Our target is a DUF4926 domain-containing protein, and our starting design is a nanobody that lies against its strands and neighbouring loops. Every structure and outcome here comes from a predictive model, so real binding could differ.

Target sequence: MEFNQYDVVKVLEIHNPEKLKGCGSGIGYSSPKIGDIGTIVEIYTDPFLGYDIECSDEQGITKWLTTFQPSEIKMELV

Starting nanobody: EVQLVESGGGLVQPGGSLRLSCAASGFTFSKYSMSWVRQAPGKGLEWVSYINRSGTHTNYADSVKGRFTISRDNSKNTLYLQMNSLRAEDTASYYCARLEPFGFYFDVWGQGTLVTVSS

Here is the predicted structure of the unmutated complex.
Amino acid sequence: MEFNQYDVVKVLEIHNPEKLKGCGSGIGYSSPKIGDIGTIVEIYTDPFLGYDIECSDEQGITKWLTTFQPSEIKMELV
Amino acid sequence: EVQLVESGGGLVQPGGSLRLSCAASGFTFSKYSMSWVRQAPGKGLEWVSYINRSGTHTNYADSVKGRFTISRDNSKNTLYLQMNSLRAEDTASYYCARLEPFGFYFDVWGQGTLVTVSS
């Protein structure tokens, strides 16, 4: 399944334990969680395929923004 | 070789505006997402704003949302921060920072530009 920039996705599985512990960049105030709804804000193809995903709260404040390679996440289009 | 150089800081009164610039060199600017990060005197680093590679997606810390606007001009290798309605608590050194795309951490920083908001 292919994803495109600005697709809205639901996080089904996270396969990188470091991503569950918190954000290293200081962007946002929480860590990714199963069930979160996010938007793909950037797709990297160079040097490797990766997705930058942003999850925002009800006020539009970023809860978290981080990158996942395909092997690190299972997600579905919303 | 890889450099980020900020400019545009200075002394401004509360309610005023400043525009910061960050000139990038030594790397392909358009391949990197960018952020502004600030450090108030004696405090830790605070992320301020993010912009993706193309400049089509932006995001802001709650403390600056609605007052600050991040932008970039990839043809000029320059990142900007327009700061409006400045407050005393915005006093800080402002850093331009490059996001490393795999680990998603800030791997290149500028030297910073000081913004002082004081009546």

We number sequentially along each chain, without an antibody scheme. The nanobody's CDR2 meets the target's V41, E42, Y44 and E54. Its CDR3 spreads phenylalanines over the target's I27, P47, F48 and L65 to T67, while framework residues reach the target's I27, G60 and I61. Replacements are always in the nanobody, and each variant is built on and compared with the current lead.

## Variant 1: position 33

We begin with S to T at position 33 in CDR1, where serine grazes the target's E42, Y44 and D52. The variant ranks about level with the start, which stays the current lead. Threonine hydrogen-bonds to the target's Y44, apparently to little benefit.

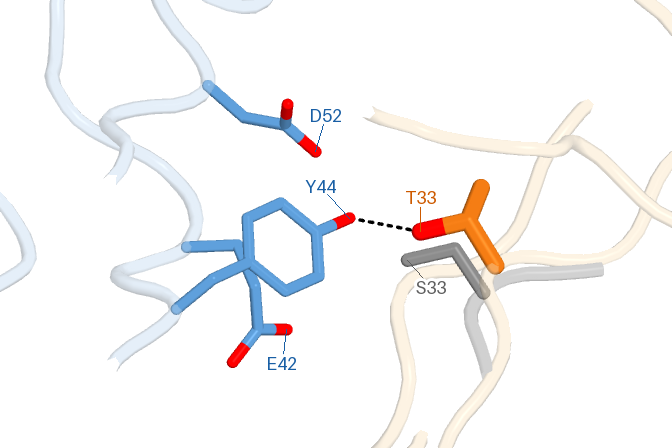
S to T at 33 beside the target's E42, Y44 and D52, with the old side chain gray, the new orange and target residues blue. These views use one predicted model apiece and draw its polar contacts as dashes; a bond that most other predictions lack is treated as absent in the text.

## Variant 2: position 104

Next is F to Y at position 104 in CDR3, where the ring rests against the target's I27 and L65 to T67. This ranks worse and is dropped. The model cannot place it reliably; perhaps the added hydroxyl fits poorly in this particular loop arrangement.

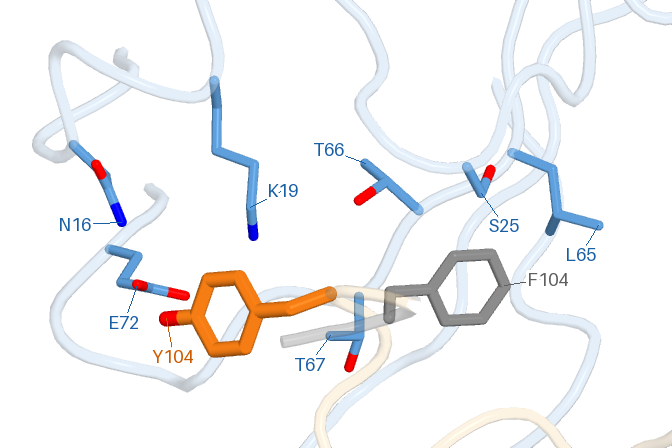
F to Y at 104, overlaid on the earlier pose near the target's L65, T66 and T67.

## Variant 3: position 53

Now take R to D at position 53 in CDR2. Arginine lies against the target's E42 and Y44, and its backbone bonds to E42. The result scores far below the start, with no dependable pose. Putting a negative charge beside the target's E42 probably causes repulsion.

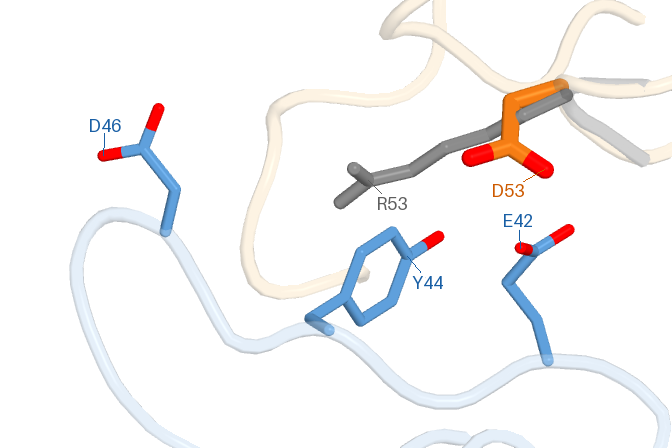
R to D at 53, overlaid on the earlier pose with the target's E42, Y44 and D46.

## Variant 4: positions 33, 52 and 99

We combine S to T at position 33, N to I at 52 and L to K at 99. Serine skims the target's E42 region, asparagine hydrogen-bonds to its E42 and V41 backbone, and leucine, in CDR3, brushes its I27.

The combination ranks better and becomes the current lead. T33 bonds to the target's E42, and I52 leans against that same residue. K99 forms a salt bridge with the target's D52, touches L65 and bonds to T67. That charge pairing is a plausible benefit, though no replacement can be credited alone.

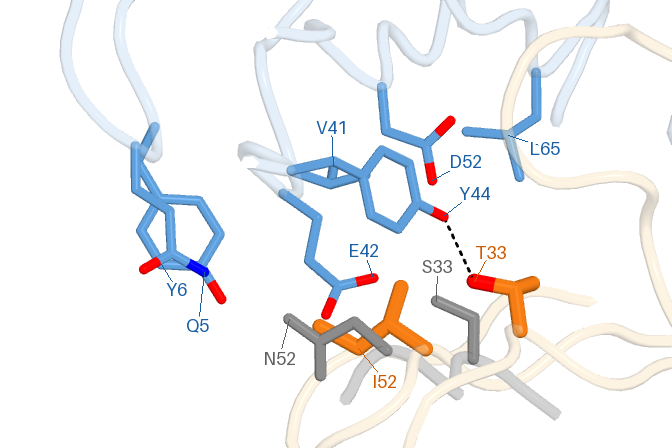
N to I at 52 and S to T at 33, near the target's V41, E42 and Y44.

## Variant 5: position 50

Consider Y to R at position 50 in CDR2. Tyrosine contacts the target's I27, E54 and L65, and hydrogen-bonds to E54. Arginine ranks far worse, leaving the pose uncertain and the lead unchanged. Despite the nearby acid, this partly hydrophobic spot seems to suit an aromatic ring.

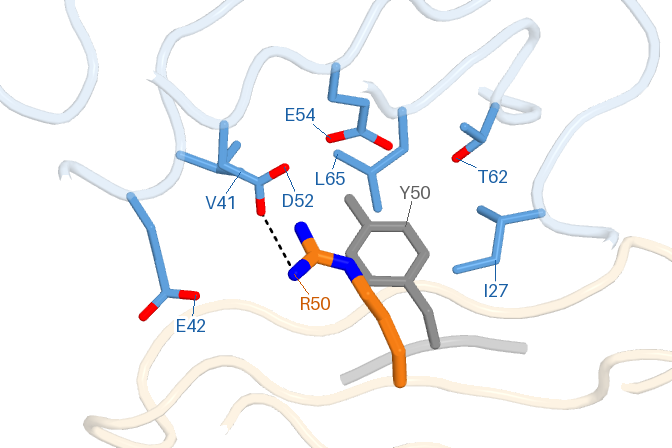
Y to R at 50, among the target's I27, E54 and L65.

## Variant 6: positions 33, 52 and 104

Here we have T to S at position 33, I to L at 52 and F to R at 104. The first two originals contact the target's E42; the phenylalanine now lies along its K19, G22, C23 and T66.

This set scores far below the current lead. S33 bonds to the target's Y44, L52 touches V41 and E42, and R104 keeps T66 while reaching the S30 backbone. Losing the ring against the target's helix may be costly.

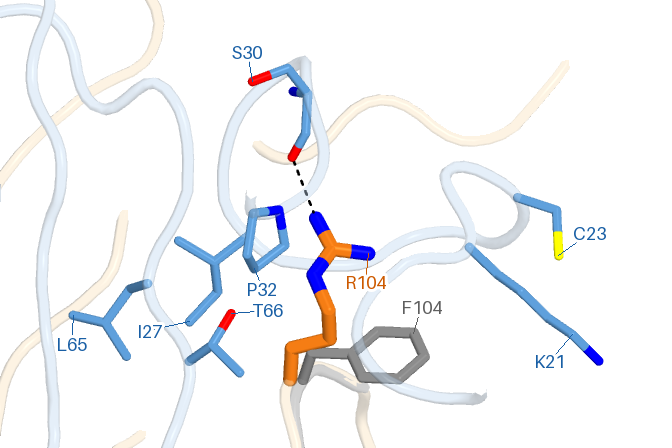
F to R at 104, with the target's C23, S30 and T66.

## Variant 7: positions 52, 59 and 106

The replacements are I to F at position 52, N to S at 59 and F to K at 106. Isoleucine touches the target's E42, asparagine bonds to its E54, G60 and T62, and phenylalanine covers its S25 to I27.

The variant ranks far worse. F52 adds the target's V41, but S59 keeps only T62, and K106 has no lasting contact. Giving up both hydrogen bonds and hydrophobic cover likely hurts.

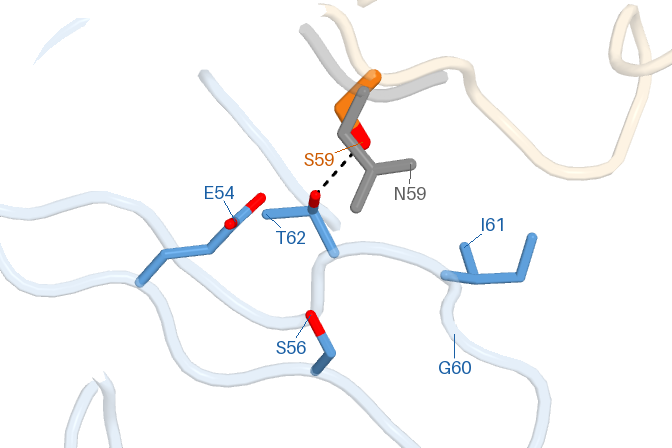
N to S at 59, beside the target's E54, G60 and T62.

## Variant 8: positions 52, 56 and 104

We try I to T at position 52, T to S at 56 and F to Y at 104. The originals respectively meet the target's E42, graze Y6, and lie along K19, G22, C23 and T66.

It scores below the current lead. T52 still touches the target's E42, S56 bonds to it, and Y104 meets K19, K21 and G22. The nanobody's T33 and R53 lose contacts with that glutamate, so the new bonding may not repay the rearrangement.

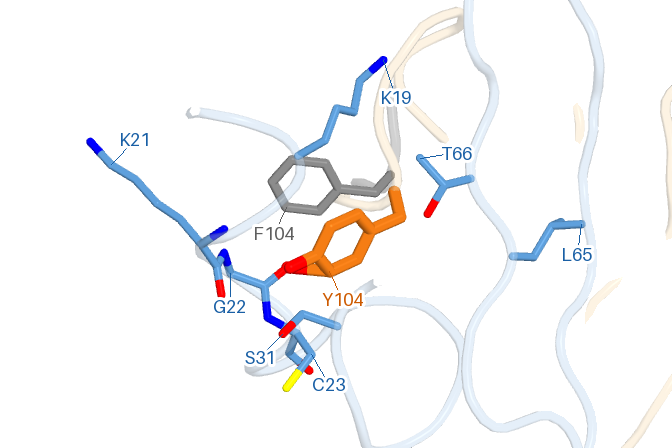
F to Y at 104, near the target's K19, K21 and G22.

## Variant 9: positions 53, 54, 103 and 106

This variant has R to L at position 53, S to P at 54, G to D at 103 and F to Y at 106. Arginine now salt-bridges the target's E42, which serine brushes. Glycine pairs backbones with the target's T67, and phenylalanine covers its S25 to I27.

It ranks far worse and finds no reliable placement. Proline might distort CDR2, but we cannot separate the causes.

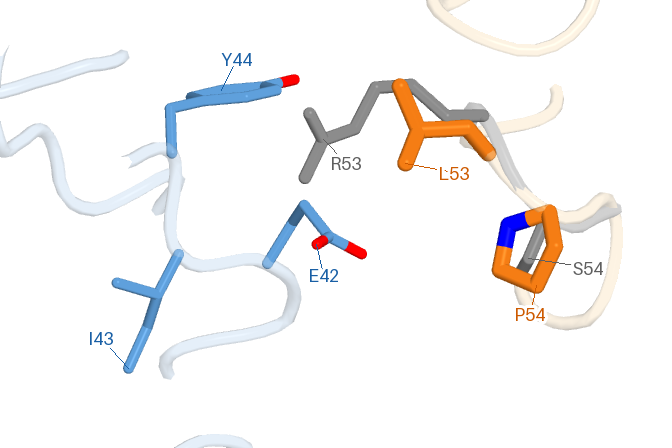
R to L at 53 and S to P at 54, by the target's E42, I43 and Y44.

## Variant 10: positions 50, 99, 102 and 103

Now come Y to F at position 50, K to Q at 99, F to G at 102 and G to N at 103. The originals engage, in order, the target's I27, E54 and L65; its D52, L65 and T67; its K19, P47, F48 and Q69; and its T67 backbone.

Together they score far below the current lead, and the pose is unresolved. Removing a salt bridge and a large CDR3 ring at once could explain this.

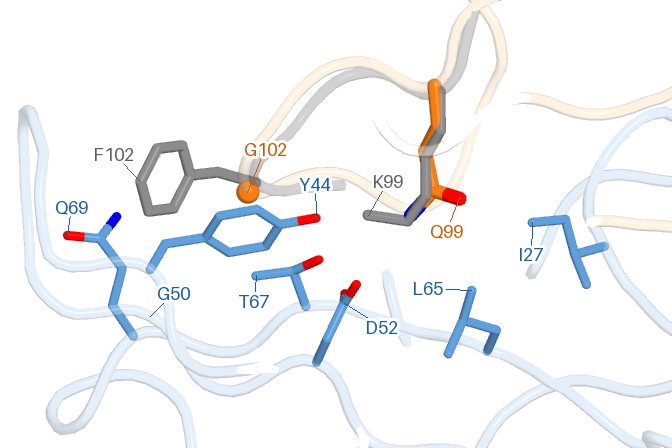
F to G at 102 and K to Q at 99, overlaid on the earlier pose near the target's Y44, D52 and T67.

## Variant 11: position 102

We make F to Y at position 102, where the ring touches the target's P47, F48 and Q69. Tyrosine ranks better and gives us a new lead. It nestles against the target's Y44, P47, F48 and G50, and hydrogen-bonds to the backbone of D46 and F48. The hydroxyl probably anchors the ring in this loop.

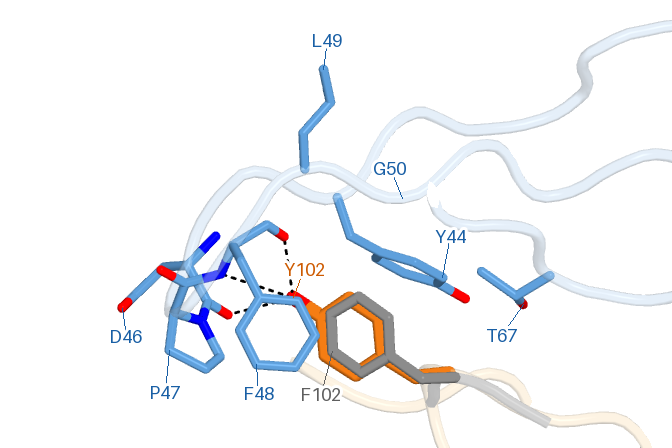
F to Y at 102, with the target's Y44, D46, P47, F48 and G50.

## Variant 12: positions 52, 53, 102 and 106

Take I to N at position 52, R to M at 53, Y to P at 102 and F to L at 106. The first two originals engage the target's E42, tyrosine occupies its Y44 to G50 loop, and phenylalanine covers its S25 to I27.

The outcome ranks far worse. N52 gains hydrogen bonds, but M53 cannot make the salt bridge, P102 touches the loop without bonding to it, and L106 loses steady contact. The missing rings are plausible causes.

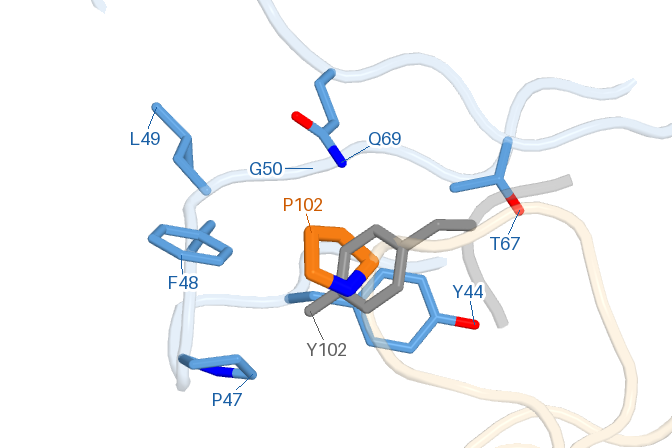
Y to P at 102, against the target's Y44, P47 and F48.

## Variant 13: position 103

Next is G to E at position 103, whose backbone pairs with the target's T67. This scores above the current lead and replaces it. E103 keeps the pairing and adds a bond from its own backbone to the target's T67. Its side chain has no clear partner, so the contacts explain the gain only partly.

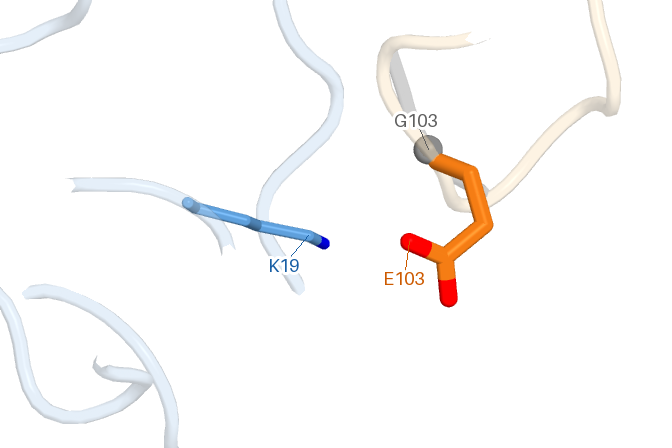
G to E at 103, shown with the target's K19.

## Variant 14: positions 50, 58, 104 and 105

We combine Y to F at position 50, T to S at 58, F to Y at 104 and Y to N at 105. Y50 touches the target's I27 and L65 and bonds to E54, while T58 has no stable partner. F104 meets the target's K19, G22 and T66, and Y105 skims its S25.

The set ranks better and is carried forward. F50 loses the hydrogen bond but adds the target's T62, and the other three keep much the same contacts. The nanobody's Y102 also gains the target's T67. No single cause stands out, and since Y104 ranked worse on its own earlier, context evidently matters.

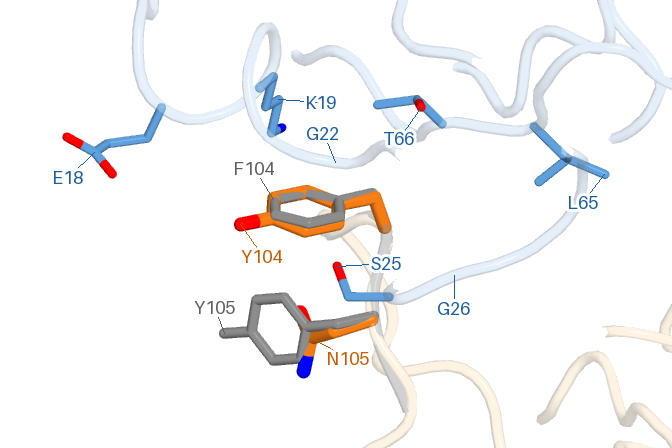
F to Y at 104 and Y to N at 105, near the target's K19, G22, S25 and T66.

## Variant 15: positions 52, 56, 102 and 103

Here are I to A at position 52, T to I at 56, Y to S at 102 and E to D at 103. The originals respectively touch the target's V41 and E42, graze Y6, fill the Y44 to G50 loop, and bond to T67.

This scores far below the current lead, without a trustworthy pose. Shrinking positions 52 and 102 may leave too little surface against the target.

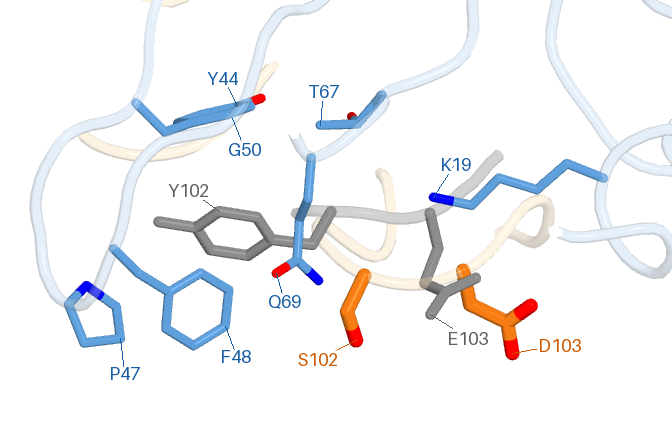
Y to S at 102 and E to D at 103, overlaid on the earlier pose near the target's Y44, F48 and T67.

## Variant 16: position 53

Consider R to Q at position 53. Arginine salt-bridges the target's E42, touches Y44 and bonds to the I43 backbone. The two designs rank about equally, so arginine stays. Glutamine retains only the backbone bond and close contact with the target's E42. The positive charge thus looks dispensable, although aspartate was poorly tolerated.

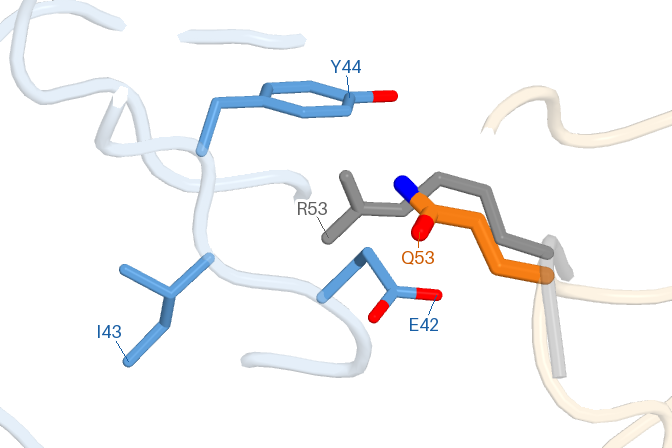
R to Q at 53, beside the target's E42, I43 and Y44.

## Variant 17: positions 99, 102, 103 and 104

We restore starting residues with K to L at position 99, Y to F at 102, E to G at 103 and Y to F at 104. The outgoing residues hold the target's D52, its Y44 to G50 loop, its T67, and its K19, G22 and T66.

The reversal ranks far worse. L99 touches only the target's I27, F102 lacks the loop hydrogen bonds, G103 keeps just the backbone pairing, and F104 shifts toward the target's S31 and P32. CDR3 seems to depend on those polar anchors collectively.

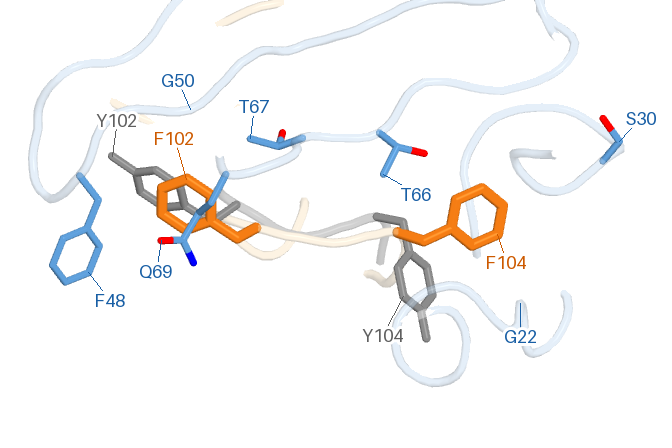
Y to F at 102 and 104, with the target's G22, F48, G50 and T67.

## Variant 18: positions 53, 101 and 102

Now we make R to S at position 53, P to L at 101 and Y to L at 102. Arginine engages the target's E42 to Y44, proline brushes its Y44 and T67, and tyrosine bonds into its Y44 to G50 loop.

The variant scores below the current lead and is set aside. S53 bonds to the target's E42, and both leucines touch its Y44. L102 cannot bond to the target's D46 and F48 backbone, which may contribute.

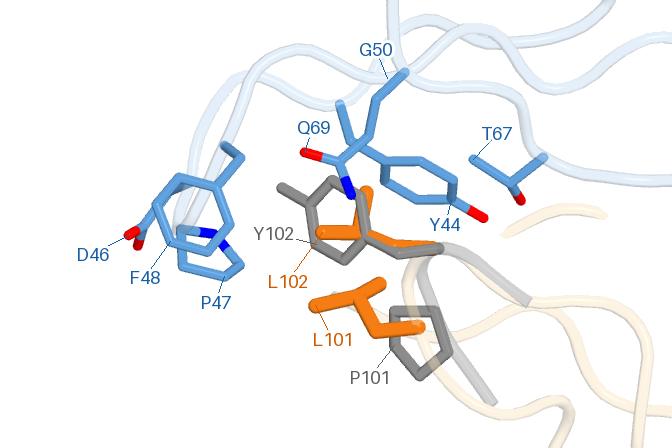
Y to L at 102 and P to L at 101, near the target's Y44, P47 and F48.

## What this target wants

The best design is variant 14, which ranks far better than the start and has a confidently predicted interface.

Final nanobody: EVQLVESGGGLVQPGGSLRLSCAASGFTFSKYTMSWVRQAPGKGLEWVSFIIRSGTHSNYADSVKGRFTISRDNSKNTLYLQMNSLRAEDTASYYCARKEPYEYNFDVWGQGTLVTVSS

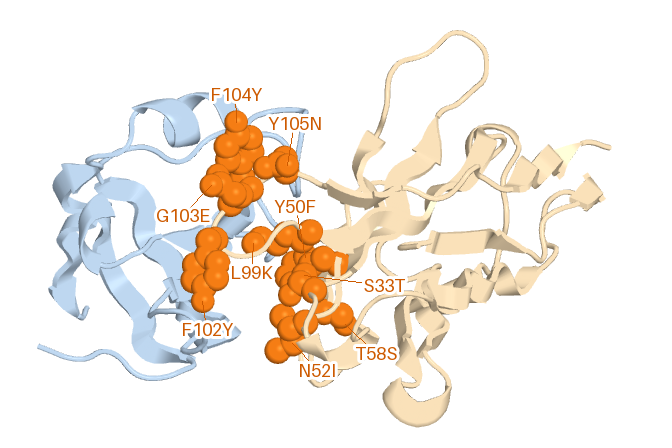
The final complex, with the target pale blue, the nanobody pale orange and changed side chains as orange spheres.

In CDR3, the predictions favor tyrosine at 102, whose ring and hydroxyl both suit the target's D46 to F48 loop, and glutamate at 103, with its backbone against the target's T67. Each helps as a single replacement. Lysine at 99 facing the target's D52, and aromatic rings at 104 by its helix and 106 over its I27, are supported only through combinations.

In CDR2, they favor an aromatic ring at 50 over the target's I27 and L65, isoleucine at 52 against its V41 and E42, and arginine or glutamine at 53. The nanobody's H57 and N59 bond to the target's E54, while framework residues W47, D62 and K65 complete the surface, though these are little tested or untested.

The clearest things to avoid are aspartate at 53 and arginine at 50. Every combination that removes the ring at 102, 104 or 106 also ranks worse. Overall, the predictions favor keeping aromatic cover and placing polar groups where the target offers them a partner.